Nanobody variants against a bacterial SH3 domain-containing protein

The target is an SH3 domain-containing protein from Pseudomonadota.

Target sequence: MHYEVIQRHRSEYPAPITFSRGAPLFVGERYEGAEGWEDWYFCSTPGQREGWVPAQVFNMTAPGAGVAMEDYTARELDVEVGERLEGGRELGGWLWCSRTGGEAGWVPLDCLQEVSA

Starting nanobody: EVQLVESGGGLVQPGGSLRLSCAASGFPISTYVMSWVRQAPGKGLEWIGRIGLTGTTDYNPSLKSLVTISRDNSKNTLYLQMNSLRAEDTATYYCAKGKAIRTGPGEAKEVFDYWGQGTTVTVSS

Here is the predicted structure of the unmutated complex.
């Protein structure tokens, strides 16, 4: 799918939470924002700062604990109005996007408009 | 009802040590970032440090050699150990409960949604 950026996005996220399948997670508060079809949890994994993690990428194994079911990174992509991006996976109002040259990261869906290739 | 009650403050001589406690109720402290903050008389708030979900601590660099934050999850209690106290450490000390604000797919901004009433430490001869 191809997208055009209709609103600028910038992130100052120097150490986005990133882990591999099988990683242990400490699971904290659940985010319950406006009407959404996905829950996000405030999590950490050893050696990293806390970050929000969508419930689809881990299983809760006990109160406050979980295990990653897939690789995940919270890295965001900085984009300008008018850029064209290739979109992939959608999680919780964010789209994993790629730029020519291979740079990739999450971009808010509200910043994007799907376009014909 | 969320409550945070600090204790352990008082008068201490320069060079002394003191351990402050923060008894929490209404939530498990292990699931939130918890912080210590202080306010010297006539000054603004100064962040001391935090303890995260894994138990990893981060400190204000200017205070790092003087303080240690710990917790006992079974007692739902946060601690601040202070050593080599100086007159400038005279302040009211607060514990604070973090609230994570989602600003991206994993990014959080932390704010303090609950504070204790504070406990006063006076460092004086």
């Amino acid at each position: 799918m191809h997208y055009e950026v209709i609103q600028r996005h910038r992130s100052e996220y120097p150490a986005p939470i990133t882990f591999s399948r099988g990683a242990p997670l400490f699971v904290g508060e659940r985010y319950e924002g406006a009407e959404g079809w996905e829950d996000w949890y405030f999590c950490s994994t050893p050696g990293q700062r806390e970050g929000w993690v969508p419930a689809q990428v881990f299983n809760m194994t006990a109160p406050g604990a979980g295990v990653a079911m897939e690789d995940y990174t919270a890295r965001e992509l900085d984009v300008e109005v008018g850029e064209r991006l290739e979109g992939g996976r959608e999680l919780g109002g964010w789209l994993w996007c790629s730029r020519t040259g291979g740079e990739a990261g999450w971009v808010p869906l509200d910043c994007l408009q799907e376009v014909s290739a | 009802e969320v409550q945070l009650v600090e204790s352990g403050g008082g008068l201490v001589q320069p060079g002394g040590s003191l351990r402050l406690s923060c008894a929490a109720s209404g939530f498990p402290i292990s699931t939130y970032v918890m912080s210590w903050v202080r306010q010297a008389p006539g000054k603004g708030l100064e962040w001391i440090g935090r303890i995260g979900l894994t138990g990893t601590t981060d400190y204000n660099p200017s205070l790092k050699s003087l303080v240690t934050i710990s917790r006992d999850n079974s007692k739902n209690t946060l601690y601040l150990q202070m050593n080599s106290l100086r007159a400038e450490d005279t302040a009211t000390y607060y514990c604070a409960k973090g609230k994570a604000i989602r600003t991206g797919p994993g990014e959080a901004k932390e704010v303090f949604d609950y504070w204790g009433q504070g406990t006063t430490v006076t460092v004086s001869s």

All structures and binding effects described here are predicted by computation, and none has been measured in a laboratory.

The first variant is E107L, in the binder's CDR3 loop. E107 rests against target Y13 and lies near target E76, another negative charge. Predicted binding is reduced, so the starting design remains the parent, the design on which the next variant is built. The model cannot place the variant reliably, which leaves no new contacts to inspect. Removing an apparent charge repulsion is evidently not enough.

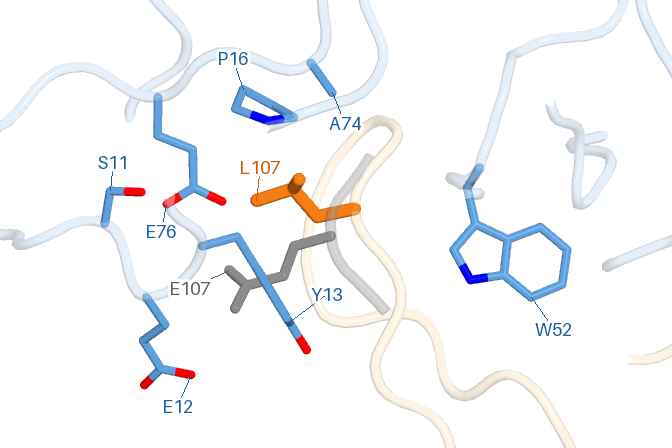
E107L is shown near target Y13 and E76, with the old side chain gray, the new one orange and target residues blue. In every panel, a dashed line is a polar contact in that particular model; the text follows the consensus of the predictions, so the two can differ.

G104F/P105L changes two neighbors in CDR3. G104 only grazes target E76 and W94, while P105 sits against target E76, W94 and W106 and makes a backbone hydrogen bond to target Y72. By the model, this variant is less likely to bind. Its pose is uncertain. Glycine and proline both have unusual backbone preferences, so replacing them may distort the loop, though neither mutation can be blamed alone.

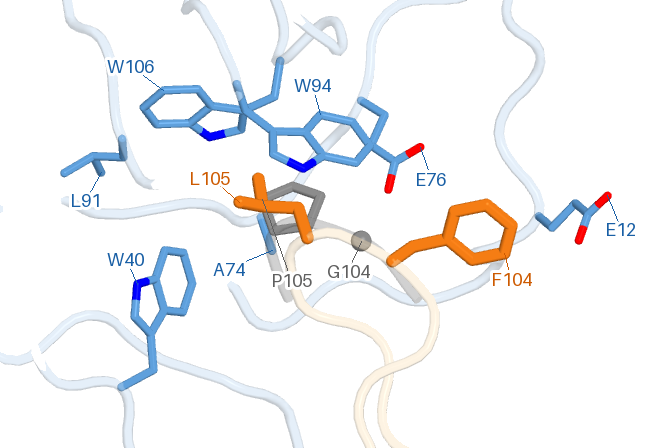
G104F/P105L is shown with target E76, W94 and W106.

Y32R/G104I alters the CDR1 tyrosine that leans on target E29, along with the glycine beside target E76 and W94. Predicted binding is greatly reduced, and no dependable complex emerges. Arginine might seem a natural partner for a glutamate, but losing the aromatic ring, or forcing a branched side chain into CDR3, may outweigh any attraction.

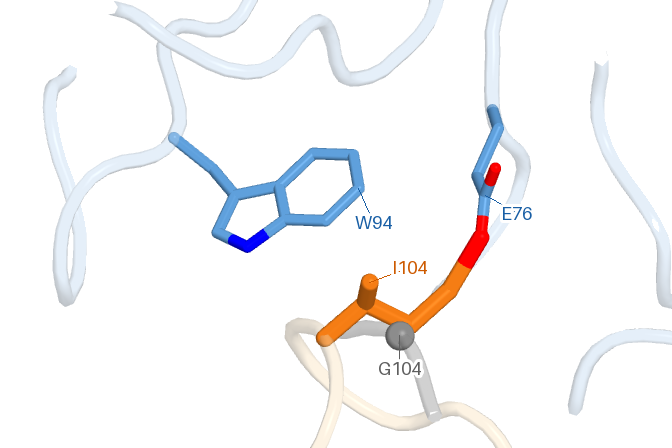
G104I is shown beside target E76 and W94.

R102K exchanges one positive CDR3 residue for another. R102 lies against target Y31, W40 and W52 and donates a hydrogen bond to the backbone of target G92. Predicted binding is improved, and this variant becomes the parent. K102 keeps the aromatic contacts without the hydrogen bond, and binder R50 stops packing against target R49. Aromatic rings interact well with both cations and aliphatic chains, and the slimmer lysine may fit this cluster more comfortably.

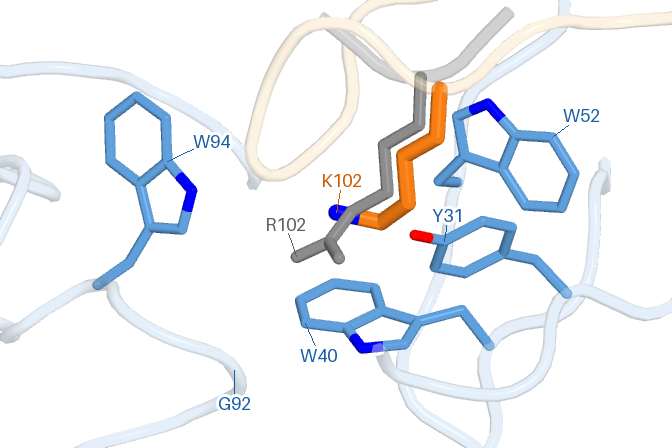
R102K is shown among target Y31, W40, W52 and G92.

L53N/T54L moves to CDR2. In the parent, L53 contacts target F26, C43 and E50, with a backbone hydrogen bond to E50, and T54 touches target F26 and S44. The model makes this variant far less likely to bind and finds no convincing placement for it. A plausible cause is that polar asparagine cannot replace leucine against a partly nonpolar patch, although T54L may contribute.

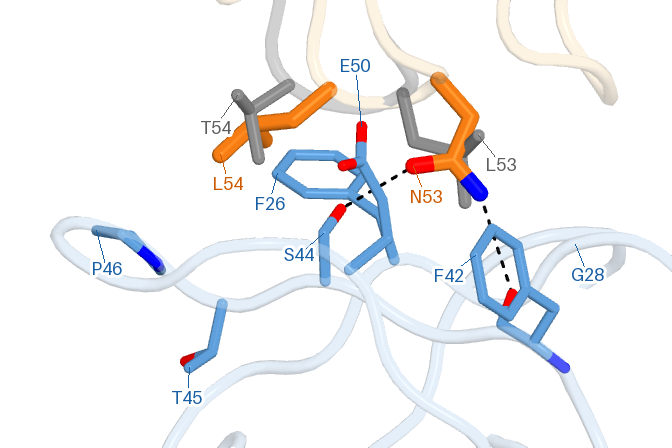
L53N/T54L is shown with target F26, S44 and E50.

L53K/G104Q puts lysine in place of the leucine on target F26, C43 and E50, and glutamine in place of the glycine near target E76 and W94. Predicted binding is sharply reduced, with the bound arrangement left unresolved. Burying a charge beside target F26 could be costly even with a glutamate nearby, and so could losing the CDR3 glycine.

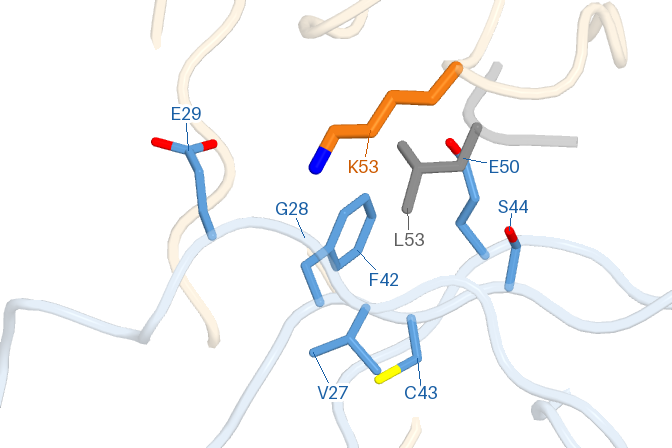
L53K is shown near target F42, C43 and E50.

E107Y places an aromatic ring where the binder's glutamate meets target Y13, close to target E76. The variant is much less likely to bind, by the model. Y107 packs against target Y13 and hydrogen bonds to its backbone, and binder V33 and L53 gain contact with target F42. However, binder P105 loses target E76, and binder G106 loses its hydrogen bond to target Y13. The attractive new contacts may come at the expense of the loop's overall fit.

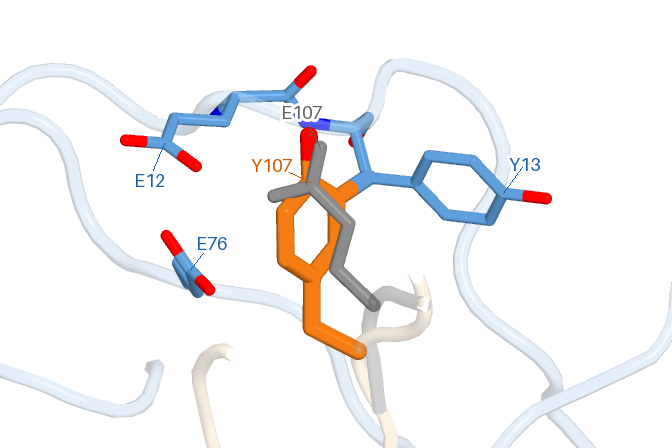
E107Y is shown with target E12, Y13 and E76.

G104H changes only the glycine that brushes target E76 and W94. Predicted binding is reduced. H104 contacts target Y13, E76 and W94 and hydrogen bonds to E76, while binder I101 gains a backbone hydrogen bond to target W52. Yet binder P105 again loses target E76, and binder G106 its bond to target Y13. As with the earlier substitutions here, the loop may be better served by glycine than by a side chain.

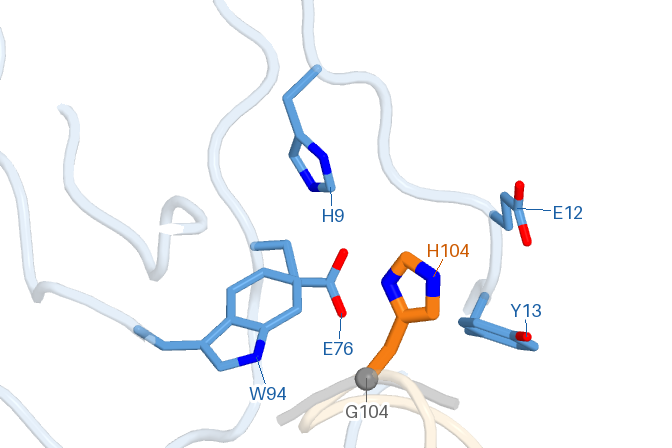
G104H is shown beside target Y13, E76 and W94.

T54D introduces a negative charge at the CDR2 threonine that touches target F26 and S44. By the model, the variant is more likely to bind, and it becomes the parent, carrying R102K/T54D. D54 keeps target F26, gives up S44 and sits near the like-charged target E50, while binder R50 packs against target R49 again. These contacts do not clearly explain the gain, though CDR2 may settle a little differently.

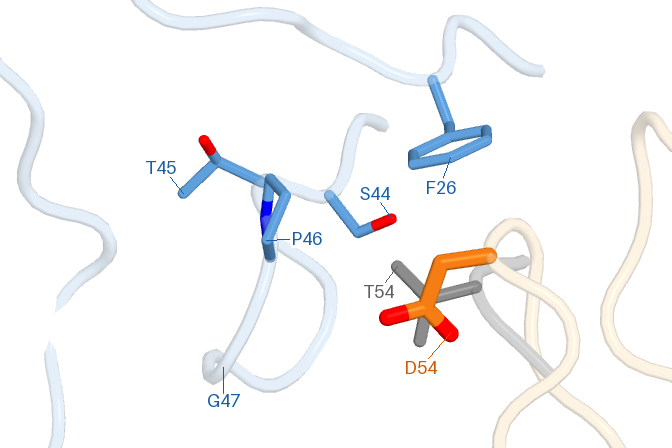
T54D is shown near target F26, S44 and P46.

L53D/G106K adds a charge to each of two loops. L53 rests on target F26, C43 and E50, and G106 forms a hydrogen bond with target W52, backbone to backbone. Predicted binding is greatly reduced, and the model offers no trustworthy pose. Aspartate would remove nonpolar packing and put a negative charge by target E50, while lysine could hinder the close backbone approach. Either might account for the loss.

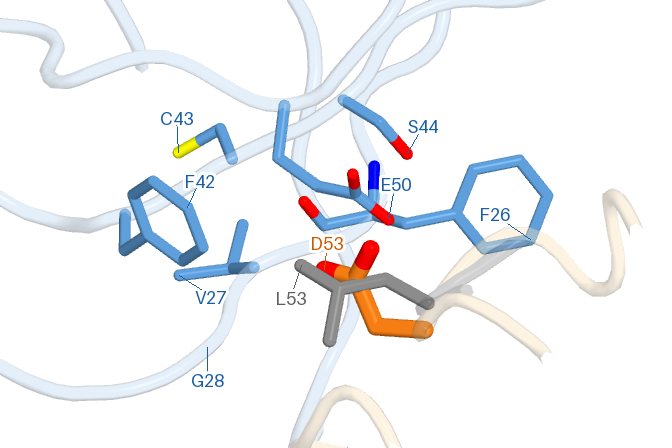
L53D is shown overlaid on the parent's pose, near target F26, C43 and E50.

E107F replaces the glutamate next to target Y13 and E76 with a ring that has no hydroxyl. This variant is far less likely to bind, according to the model. F107 still touches target Y13, binder V33 gains target E50, and binder P105 gains target W40. Nothing in these contacts explains the drop, but it agrees with the leucine and tyrosine results.

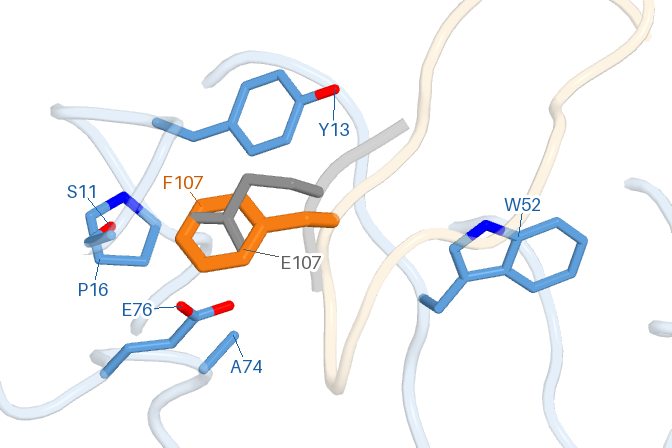
E107F is shown with target Y13, W52 and E76.

D54S swaps the aspartate on target F26, near target E50, for a small neutral residue. Predicted binding is essentially unchanged, and the parent keeps D54. S54 touches target F26 too. The earlier gain therefore probably does not depend on negative charge, and may reflect removal of threonine's branch next to the backbone.

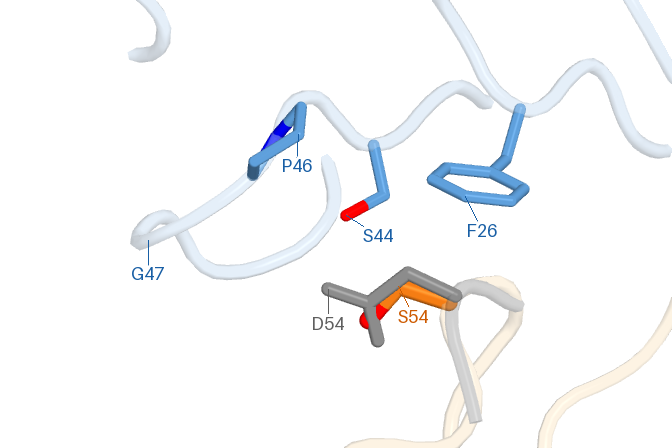
D54S is shown beside target F26 and S44.

A100Y/E107F puts two aromatic residues into CDR3. A100 nestles against target F42 and W52 and makes a backbone hydrogen bond to target E29, while E107 touches target Y13. Predicted binding is strongly reduced. Y100 keeps the aromatic neighbors but loses the hydrogen bond, F107 contacts target E12 and Y13, and binder A108 and P105 lose target F42 and E76, respectively. Because E107F alone causes a large drop, the effect of A100Y remains unclear.

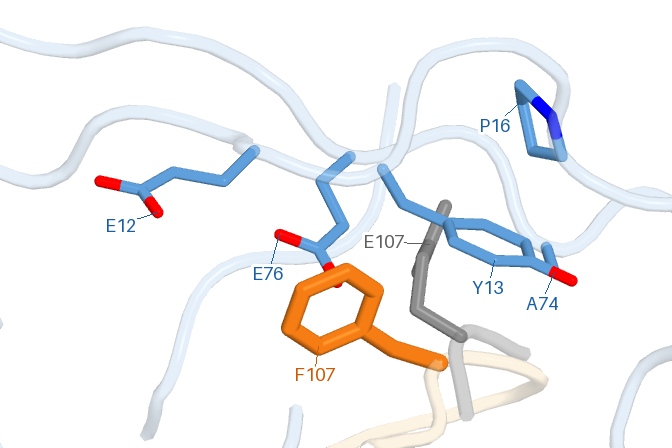
E107F is shown near target E12, Y13 and E76.

D58N neutralizes the CDR2 aspartate that forms a salt bridge with target R49. By the model, the variant is about as likely to bind as the parent, which retains D58. N58 makes no lasting contact with the target. The salt bridge seems to contribute little, perhaps because pairing the charges only just repays the cost of taking them from water.

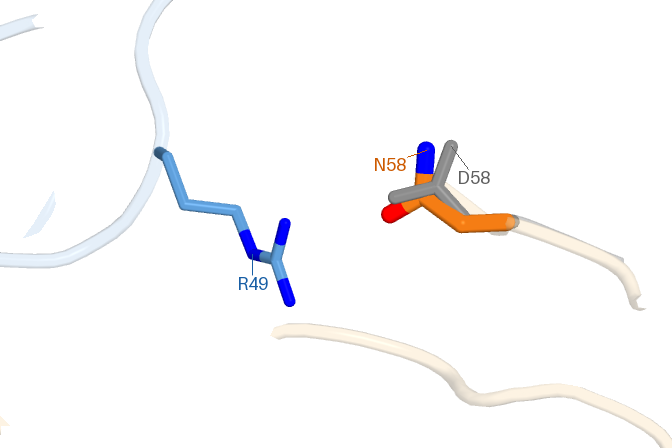
D58N is shown with target R49.

S30F/T103L enlarges a residue in CDR1 and another in CDR3, neither of which consistently touches the target. Predicted binding is improved, and both mutations pass into the parent. F30 reaches target G64, whereas L103 still has no regular partner. Binder V33 also gains target E50, and binder L53 gains target G28. The ring may extend the interface over the backbone that a glycine leaves exposed, but L103 could influence loop shape, so the credit belongs to the pair.

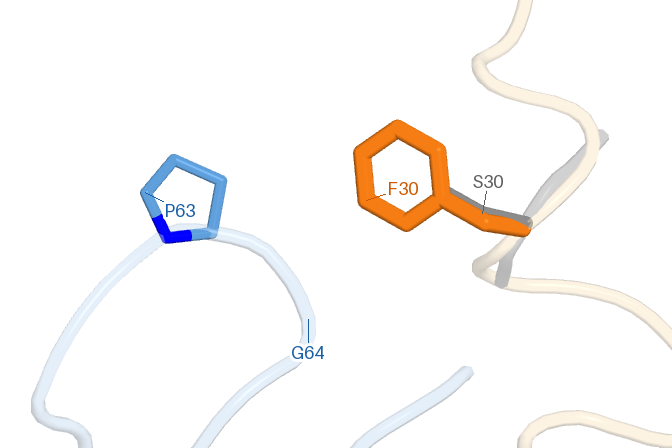
S30F is shown beside target P63 and G64.

E107V puts a short, branched side chain in place of the glutamate by target Y13 and E76. The model finds this variant much less likely to bind. V107 keeps target Y13, but binder G106 loses its hydrogen bond to that residue, binder V33 loses target E50, and binder L53 trades target G28 for F42. With both small and large replacements disfavored, glutamate's polarity or its effect on the loop probably matters more than size.

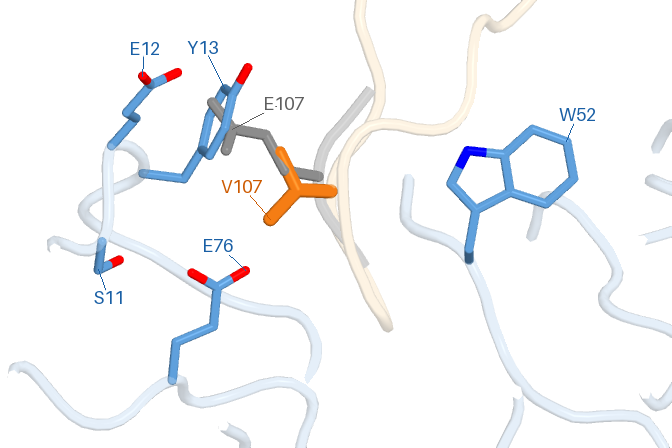
E107V is shown with target Y13, W52 and E76.

The best design overall carries S30F/T54D/R102K/T103L and, by the model, is far more likely to bind than the starting nanobody, with a confidently predicted interface.

Final sequence: EVQLVESGGGLVQPGGSLRLSCAASGFPIFTYVMSWVRQAPGKGLEWIGRIGLDGTTDYNPSLKSLVTISRDNSKNTLYLQMNSLRAEDTATYYCAKGKAIKLGPGEAKEVFDYWGQGTTVTVSS

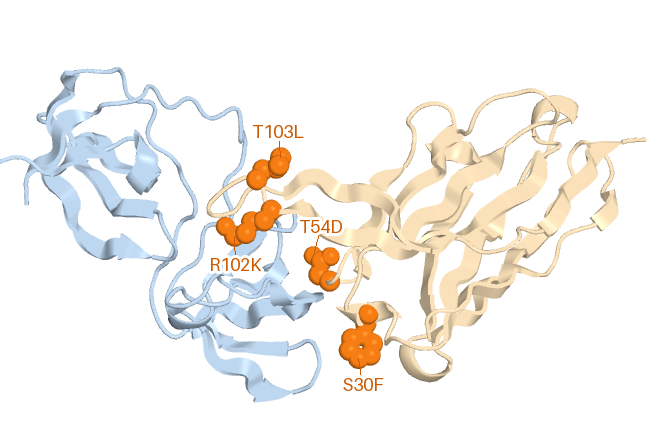
The final complex is shown with the target pale blue, the binder pale orange and the side chains of S30F/T54D/R102K/T103L as orange spheres.

The predictions favor a binder whose CDR3 fits closely against the target's aromatic residues. Binder position 102 does better with lysine than arginine against target Y31, W40 and W52. Binder A100 and A108 lie on target F42 and W52, P105 meets target W40, W94 and W106, and G106 makes backbone hydrogen bonds to target Y13 and W52. Keeping these compact residues and binder G104 is the safer choice, although among them only G104 is changed in isolation. Binder position 107 should stay glutamate despite nearby target E76, since leucine, valine, phenylalanine and tyrosine all reduce predicted binding.

In CDR2, the predictions favor aspartate or serine over threonine at binder position 54. They also support keeping L53 against target F26 and C43, though its polar and charged replacements all come with a second mutation. Binder R50 and K99 form salt bridges with target E50 and E29 whose value is untested, while that of binder D58 appears dispensable. In CDR1, Y32 stays against target E29, and F30 is favored together with L103 in CDR3. The main thing to avoid is adding bulk or hydrophobicity to binder positions 104 to 107, where even new contacts come with lower predicted binding.